A binder for this site on the Actinomycetota pimeloyl-ACP methyl ester carboxylesterase had to fit a chemically mixed surface. Helices and adjoining loops placed aliphatic and aromatic side chains next to charged ones, so nonpolar surface had to be covered without leaving polar groups cut off from both water and partners. All structures and binding effects described here were computed predictions rather than measurements.

Target sequence: MTQGAYAAVNGIDLYYEIHGAEHPGPPLIMLHGGAYTFHLSFGAVLGSLSAERKVIGVELQGHGHTADSDRPFTIRQCAEDVITLLDQLNIDQADFFGFSLGGLTATEVAVRAPERVRRLVLAASHFGRTRSVAYYSEITDVQLDSPRMPTEEQGAAMIRAYTEVAPNPDGFYEFVPKAQSEVHDFEGWSNEQLARLTMPILIIIGDTDFVRLEHAVDMKQSVPNAQLAILPGTTHLEVIRPDLVLPMVSAFLAQ

Starting nanobody sequence: QVQLVESGGALVQPGGSLRLSCAASGFISRFSINRWYRQAPGKEREWVAGINHVTNYKSYEDSVEGRFTISRDDARNTVYLQMNSLKPEDTAVYYCTKEELDFSTWKVTEYWGQGTQVTVSS

The predicted pose of the binder on its target:
Amino acid sequence: MTQGAYAAVNGIDLYYEIHGAEHPGPPLIMLHGGAYTFHLSFGAVLGSLSAERKVIGVELQGHGHTADSDRPFTIRQCAEDVITLLDQLNIDQADFFGFSLGGLTATEVAVRAPERVRRLVLAASHFGRTRSVAYYSEITDVQLDSPRMPTEEQGAAMIRAYTEVAPNPDGFYEFVPKAQSEVHDFEGWSNEQLARLTMPILIIIGDTDFVRLEHAVDMKQSVPNAQLAILPGTTHLEVIRPDLVLPMVSAFLAQ
Amino acid sequence: QVQLVESGGALVQPGGSLRLSCAASGFISRFSINRWYRQAPGKEREWVAGINHVTNYKSYEDSVEGRFTISRDDARNTVYLQMNSLKPEDTAVYYCTKEELDFSTWKVTEYWGQGTQVTVSS
């Protein structure tokens, strides 16, 4: 197993892992989903991706090995932490692969520091509450035993993964509301900001995600250089499926 | 809704032992953590111990570690706090709590018992 490292960034000790360090070229920065660890989000694709290129997995404030702090948990702050990490690692530019919360973080990096982002992959993410096409319908998608929502076993896996590595193993229940609130209530970016994202973007969403397909179409149309993949029979938490995602992401990032 | 009832508080001599019980009723989620808190007269409530229902991970405040043990009995929906080597400073009202996560809403609901008095007197 590769041991991780910590970087002192913006008042926290940010955990990261480097895989495939021998490979030349820009690294792939991989950013996990809310309530997830890096390995829980990307474990199924990490071996294949790092066999061909350098990968840096990051655990954001309050997730996995990275302790929470009194500092507010915000998408903006998460992006500033990632940018500071890039500076400390002497990485001028990278590819990004963000899942859900990690997609919001990667997009914020691209908005704040577009020169640092070569190509951007967004899986099961959204562009926030201020879009005219709503990303989430609480009435239609969550009122019942919805197949769009986490299963009991998926929930247990989140808690186990957190407890195994977190500095405060009891902290999951105190932390999850912060992360969920920030992701759910995230306002997004203006049309002007999105129009400036000229780097190539690949948007991936499952057809059974609780993020609406209409919103994913709006995301594609709001940035100048995007492709959209809708995965059949795929929920939010299942989006990082190797059989479909590896060929798409590998081809996209090879250009 | 979850209801929590503590029992087992008593008057004991220093060095003695007690076992507190926290019985839960109603709809009970496995996605939860039970905690014990205590509040001495004139002081703020302080955390004592916790147990995670998913992982069975247990944690203790420094001043009670090695003396207190938290455990659970799933068949009875009950969490216990075994308190050994009791000291006068352990005198307090002891509260049981449960925090439950609802994955459909990502909301955590916190439940509190009414407390049980532990008195350690010379």

Residues were numbered sequentially along each chain, not by an antibody scheme. Each mutant carried one substitution in the nanobody and was compared with the template, the best design up to that point.

Introduced into the starting template, F31->I in CDR1 produced no net change in predicted binding. The phenylalanine had rested against target E152, G155, A156 and I159, whereas isoleucine reached only E152 and A156. Binder I33 also lost touch with target D170. The reduced contact carried no evident cost, but brought no benefit, and the template kept F31.

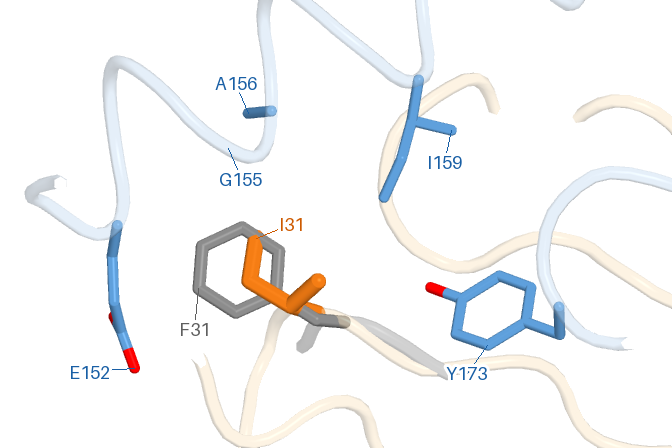
F31->I is shown with the old side chain in gray, the new one in orange, and target E152, G155, A156, I159 and Y173 in blue. The close-ups each come from a single predicted structure, whose polar contacts are dashed; the description keeps to bonds found in a majority of the models.

V54->F in CDR2 pushed predicted binding sharply downward. Valine had fitted against the helical target residues A156 and I159. The mutant could not be placed reliably on the target, so its contacts were unknown, although a phenyl ring may simply have been too large for the space. V54 was retained.

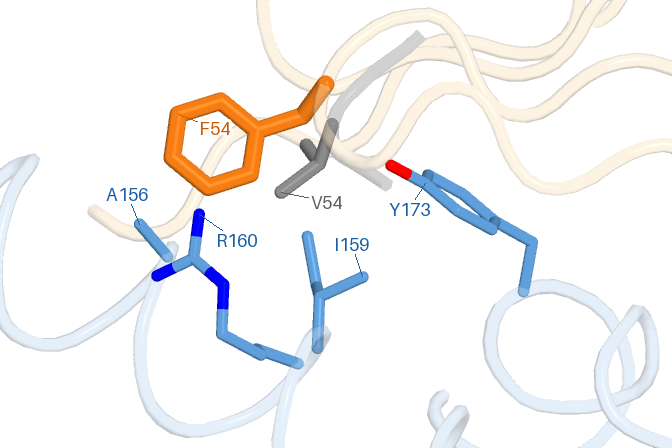
V54->F is shown with target A156, I159, R160 and Y173.

Against the template, the L101->I mutant won on predicted affinity. Leucine at this CDR3 position had contacted target Y173, and isoleucine kept that contact while adding target V176. Nearby, binder F103 gained contact with target P150 and F172. Because the two side chains are isomers, the gain probably came from shape, with branching nearer the backbone seating the loop more closely. This mutant became the template.

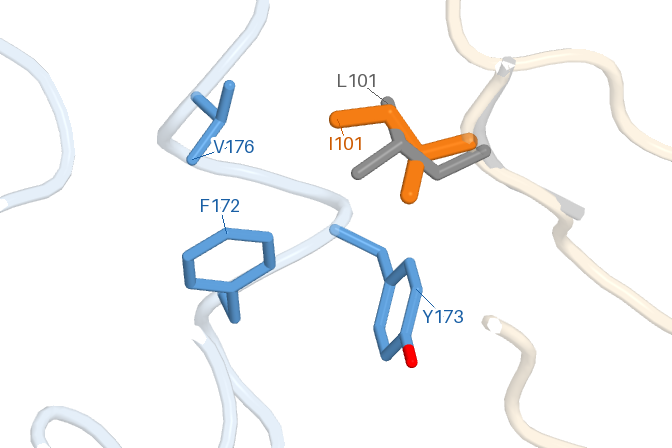
L101->I is shown with target F172, Y173 and V176.

When W106->V was introduced into CDR3, modelled binding declined steeply. The tryptophan had spanned target A35, P150, M158, V176 and Q180. Valine touched only Q180, to which it also formed a backbone hydrogen bond, and binder V108 came away from target Y173. The hydrogen bond apparently could not replace a broad ring over this mostly nonpolar patch, and the substitution was discarded.

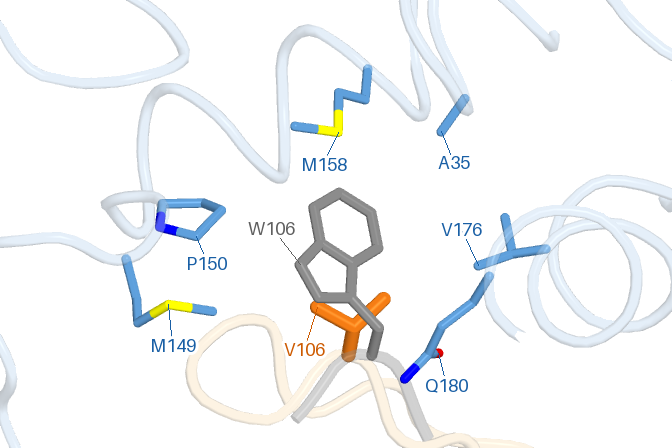
W106->V is shown with target A35, M149, P150, M158, V176 and Q180.

Placed in the same template, F103->N in CDR3 produced a loss in predicted binding. Phenylalanine had lain against target P150, G155, M158, I159 and F172, while asparagine instead hydrogen-bonded to the target backbone at P150 and T151. Binder W106 exchanged target A35 for F172, binder V108 lost target Y173, and binder E99 no longer sat near the like-charged target E174. An amide must give up water to bond at an interface, which may have made it a poor trade in these nonpolar surroundings. F103 stayed.

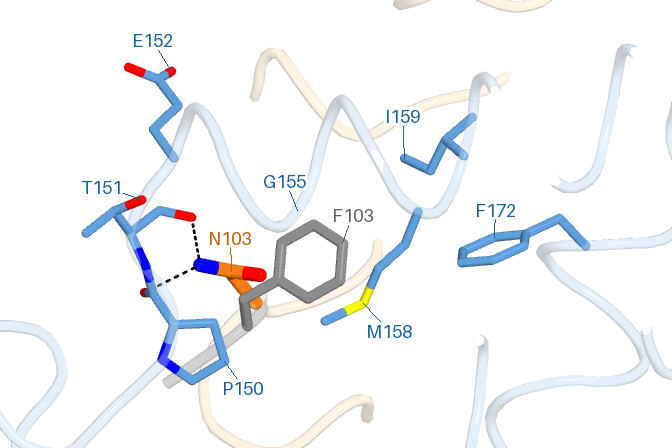
F103->N is shown with target P150, T151, G155, M158, I159 and F172.

W106->Q drove computed binding far downward. No dependable binding geometry emerged for the mutant, so the fate of the tryptophan's contacts could not be traced. Glutamine is longer than valine, but it is flexible and polar, and the two losses together suggested a need for a broad, largely nonpolar face. The template was unchanged.

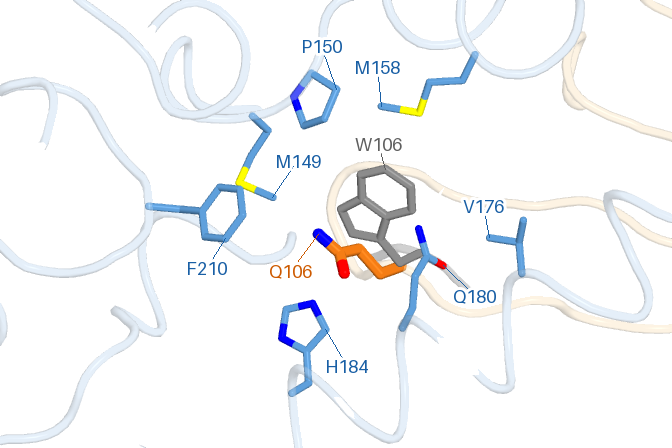
W106->Q is shown with target M149, P150, M158, V176 and Q180.

Compared with the template, the F31->L mutant won on modelled affinity. Leucine met the same target residues as phenylalanine, namely E152, G155, A156 and I159, so the contacts alone did not explain the gain. Unlike isoleucine, it preserved the reach to G155 and I159, and it may have followed the helix surface more comfortably than a rigid ring. L31 was carried forward alongside I101.

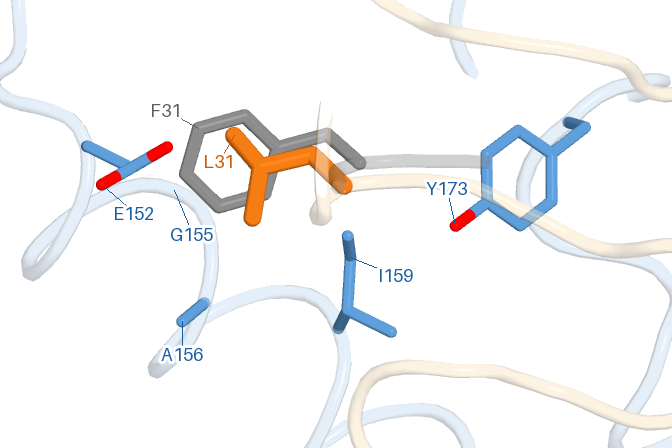
F31->L is shown with target E152, G155, A156, I159 and Y173.

When N52->D was introduced into CDR2, predicted binding improved. Asparagine had only grazed target I159, T163 and Y173, whereas aspartate settled against Y173 and hydrogen-bonded to it. A carboxylate is a good acceptor for a tyrosine hydroxyl, which plausibly accounted for the benefit. Binder T55 also gained contact with target I159, although the salt bridge between binder R35 and target E174 was lost. D52 joined the template.

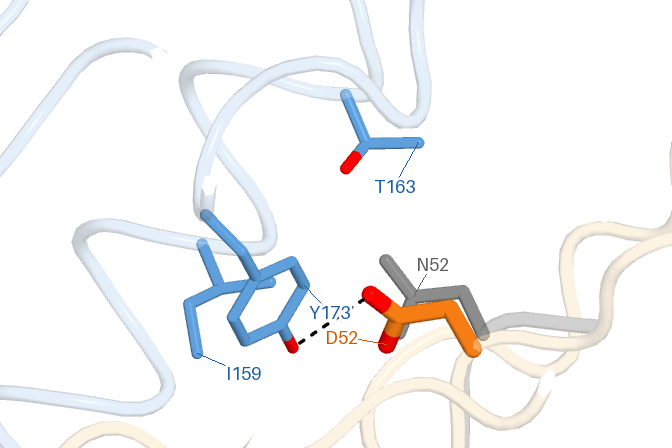
N52->D is shown with target I159, T163 and Y173.

Introduced into this template, H53->G in CDR2 produced no net change in expected binding. Neither histidine nor glycine made lasting contact with the target, consistent with a side chain that contributed little to the interface. Elsewhere, binder F103 gained target I159 and binder E99 lost target Y173. The substitution was not adopted.

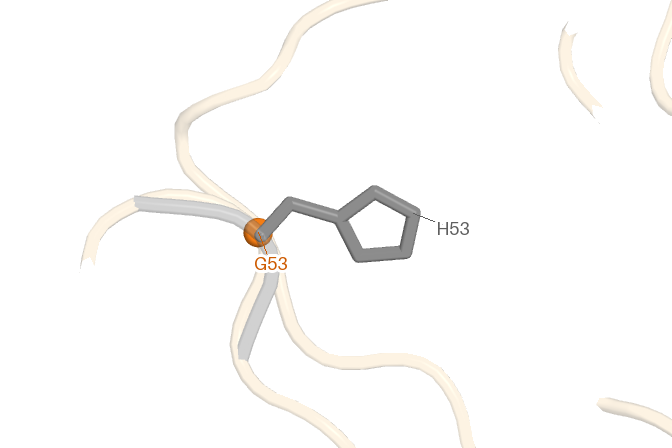
H53->G is shown with no target residue close enough to be drawn.

R30->I in CDR1 moved predicted binding neither up nor down. Arginine had only brushed target E152 in the template, and isoleucine made firmer contact with it, while binder E99 again lost target Y173. Trading a loosely held opposite charge for nonpolar contact with the glutamate appeared to be an even exchange, and R30 remained.

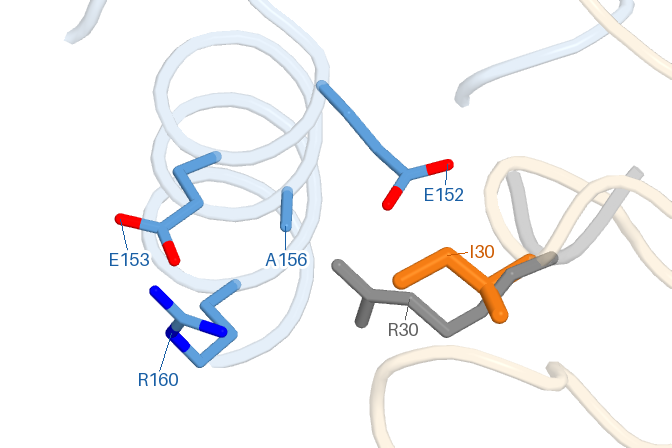
R30->I is shown with target E152, E153, A156 and R160.

Against the template, the E99->N mutant came out ahead on predicted affinity. Glutamate at this CDR3 position had leaned on target Y173, while asparagine only skimmed Y173 and E174. However, the salt bridge from binder R35 to target E174 returned. E99 had been near E174 in an earlier template, so removing its charge probably relieved repulsion or freed R35 to pair across the interface. N99 was carried forward, despite making less direct contact than the residue it replaced.

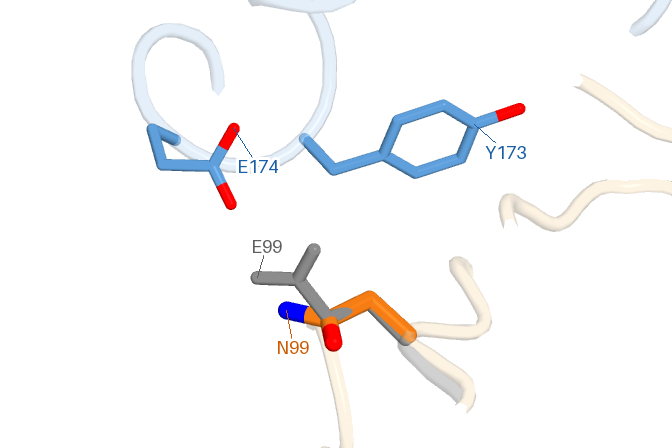
E99->N is shown with target Y173 and E174.

When F103->V was introduced into the template, computed binding held steady. Phenylalanine had covered target P150, G155, M158 and F172, whereas valine made only glancing contact with target M149, P150, T151 and E152. The contacts did not explain why this cost so little. Taken with the asparagine mutant, which was made in an earlier template, the result suggested that nonpolar character mattered more here than size. F103 was kept.

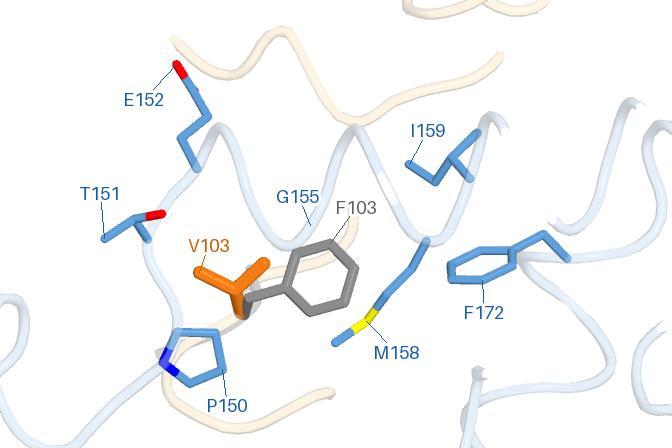
F103->V is shown with target P150, T151, E152, G155, M158 and F172.

Introduced into the template, R35->V in CDR1 produced a loss in modelled binding. Arginine had donated a hydrogen bond to the backbone of target D170 and formed the salt bridge with target E174. Valine made no persistent contact, presumably because it had neither the length nor the charge to engage this acidic region. R35 was retained.

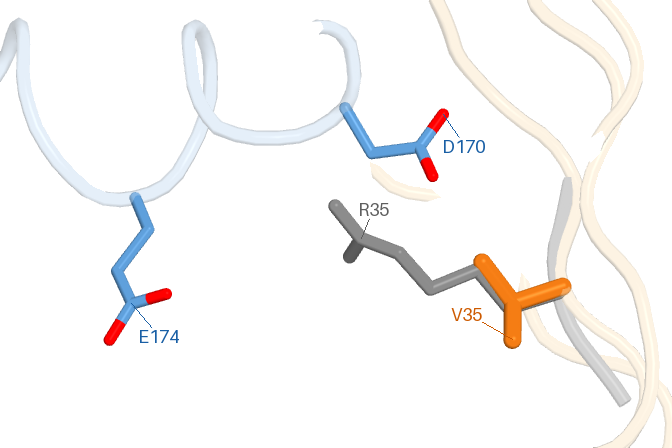
R35->V is shown with target D170 and E174.

W106->Y left predicted binding essentially where it was. Tyrosine kept the contacts with target P150 and Q180 and added M149, while giving up A35, M158 and V176. Set against the large losses with valine and glutamine, this implied that a large aromatic ring was the important feature and that its exact footprint could vary. The template kept W106.

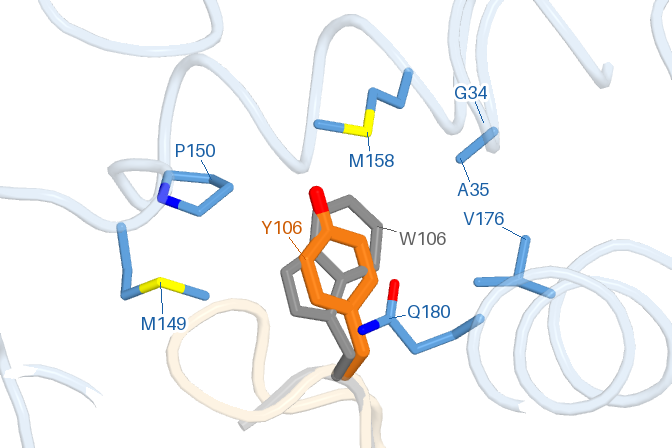
W106->Y is shown with target A35, M149, P150, M158, V176 and Q180.

Against the template, the D52->L mutant lost on predicted affinity. Leucine touched target T163, D170 and Y173, and binder L31 gained a backbone hydrogen bond to Y173, but the aspartate's own hydrogen bond to that tyrosine was gone. Wider nonpolar contact seemed not to compensate for a well-placed acceptor, in keeping with the earlier gain from aspartate. D52 stayed.

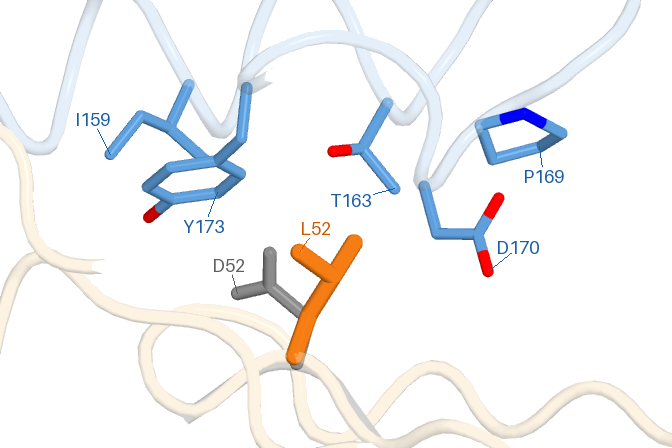
D52->L is shown with target I159, T163, P169, D170 and Y173.

The best design overall combined F31->L, N52->D, E99->N and L101->I. It was predicted to bind far better than the starting nanobody, and its interface was modelled with confidence.

Final nanobody sequence: QVQLVESGGALVQPGGSLRLSCAASGFISRLSINRWYRQAPGKEREWVAGIDHVTNYKSYEDSVEGRFTISRDDARNTVYLQMNSLKPEDTAVYYCTKNEIDFSTWKVTEYWGQGTQVTVSS

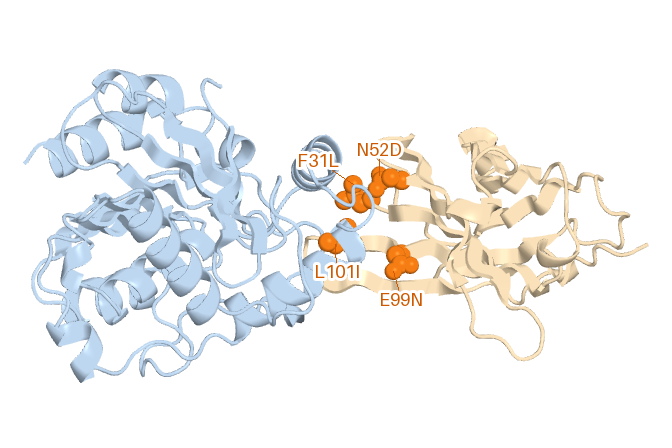
The final complex is shown with the target in pale blue, the binder in pale orange, and the side chains that differ from the start as orange spheres.

Taken together, the predictions favored a binder that matched nonpolar surface by shape and met polar groups with specific partners. In CDR3, they favored a large aromatic residue, tryptophan or tyrosine, at position 106 against target P150 and Q180. They also favored a nonpolar residue at 103, and isoleucine over leucine at 101 against target Y173 and V176. Along the target helix bearing A156 and I159, leucine did best at binder position 31, and valine was much preferred to phenylalanine at 54.

Around target D170, Y173 and E174, the favored binder residues were arginine at 35 for the salt bridge, aspartate at 52 for the hydrogen bond to the tyrosine, and neutral asparagine at 99. Binder positions 30 and 53 tolerated the one substitution tried at each. The predictions argued against a bulky ring at 54, a small or flexible polar side chain at 106, an amide at 103, a negative charge at 99, and nonpolar replacements at 35 or 52.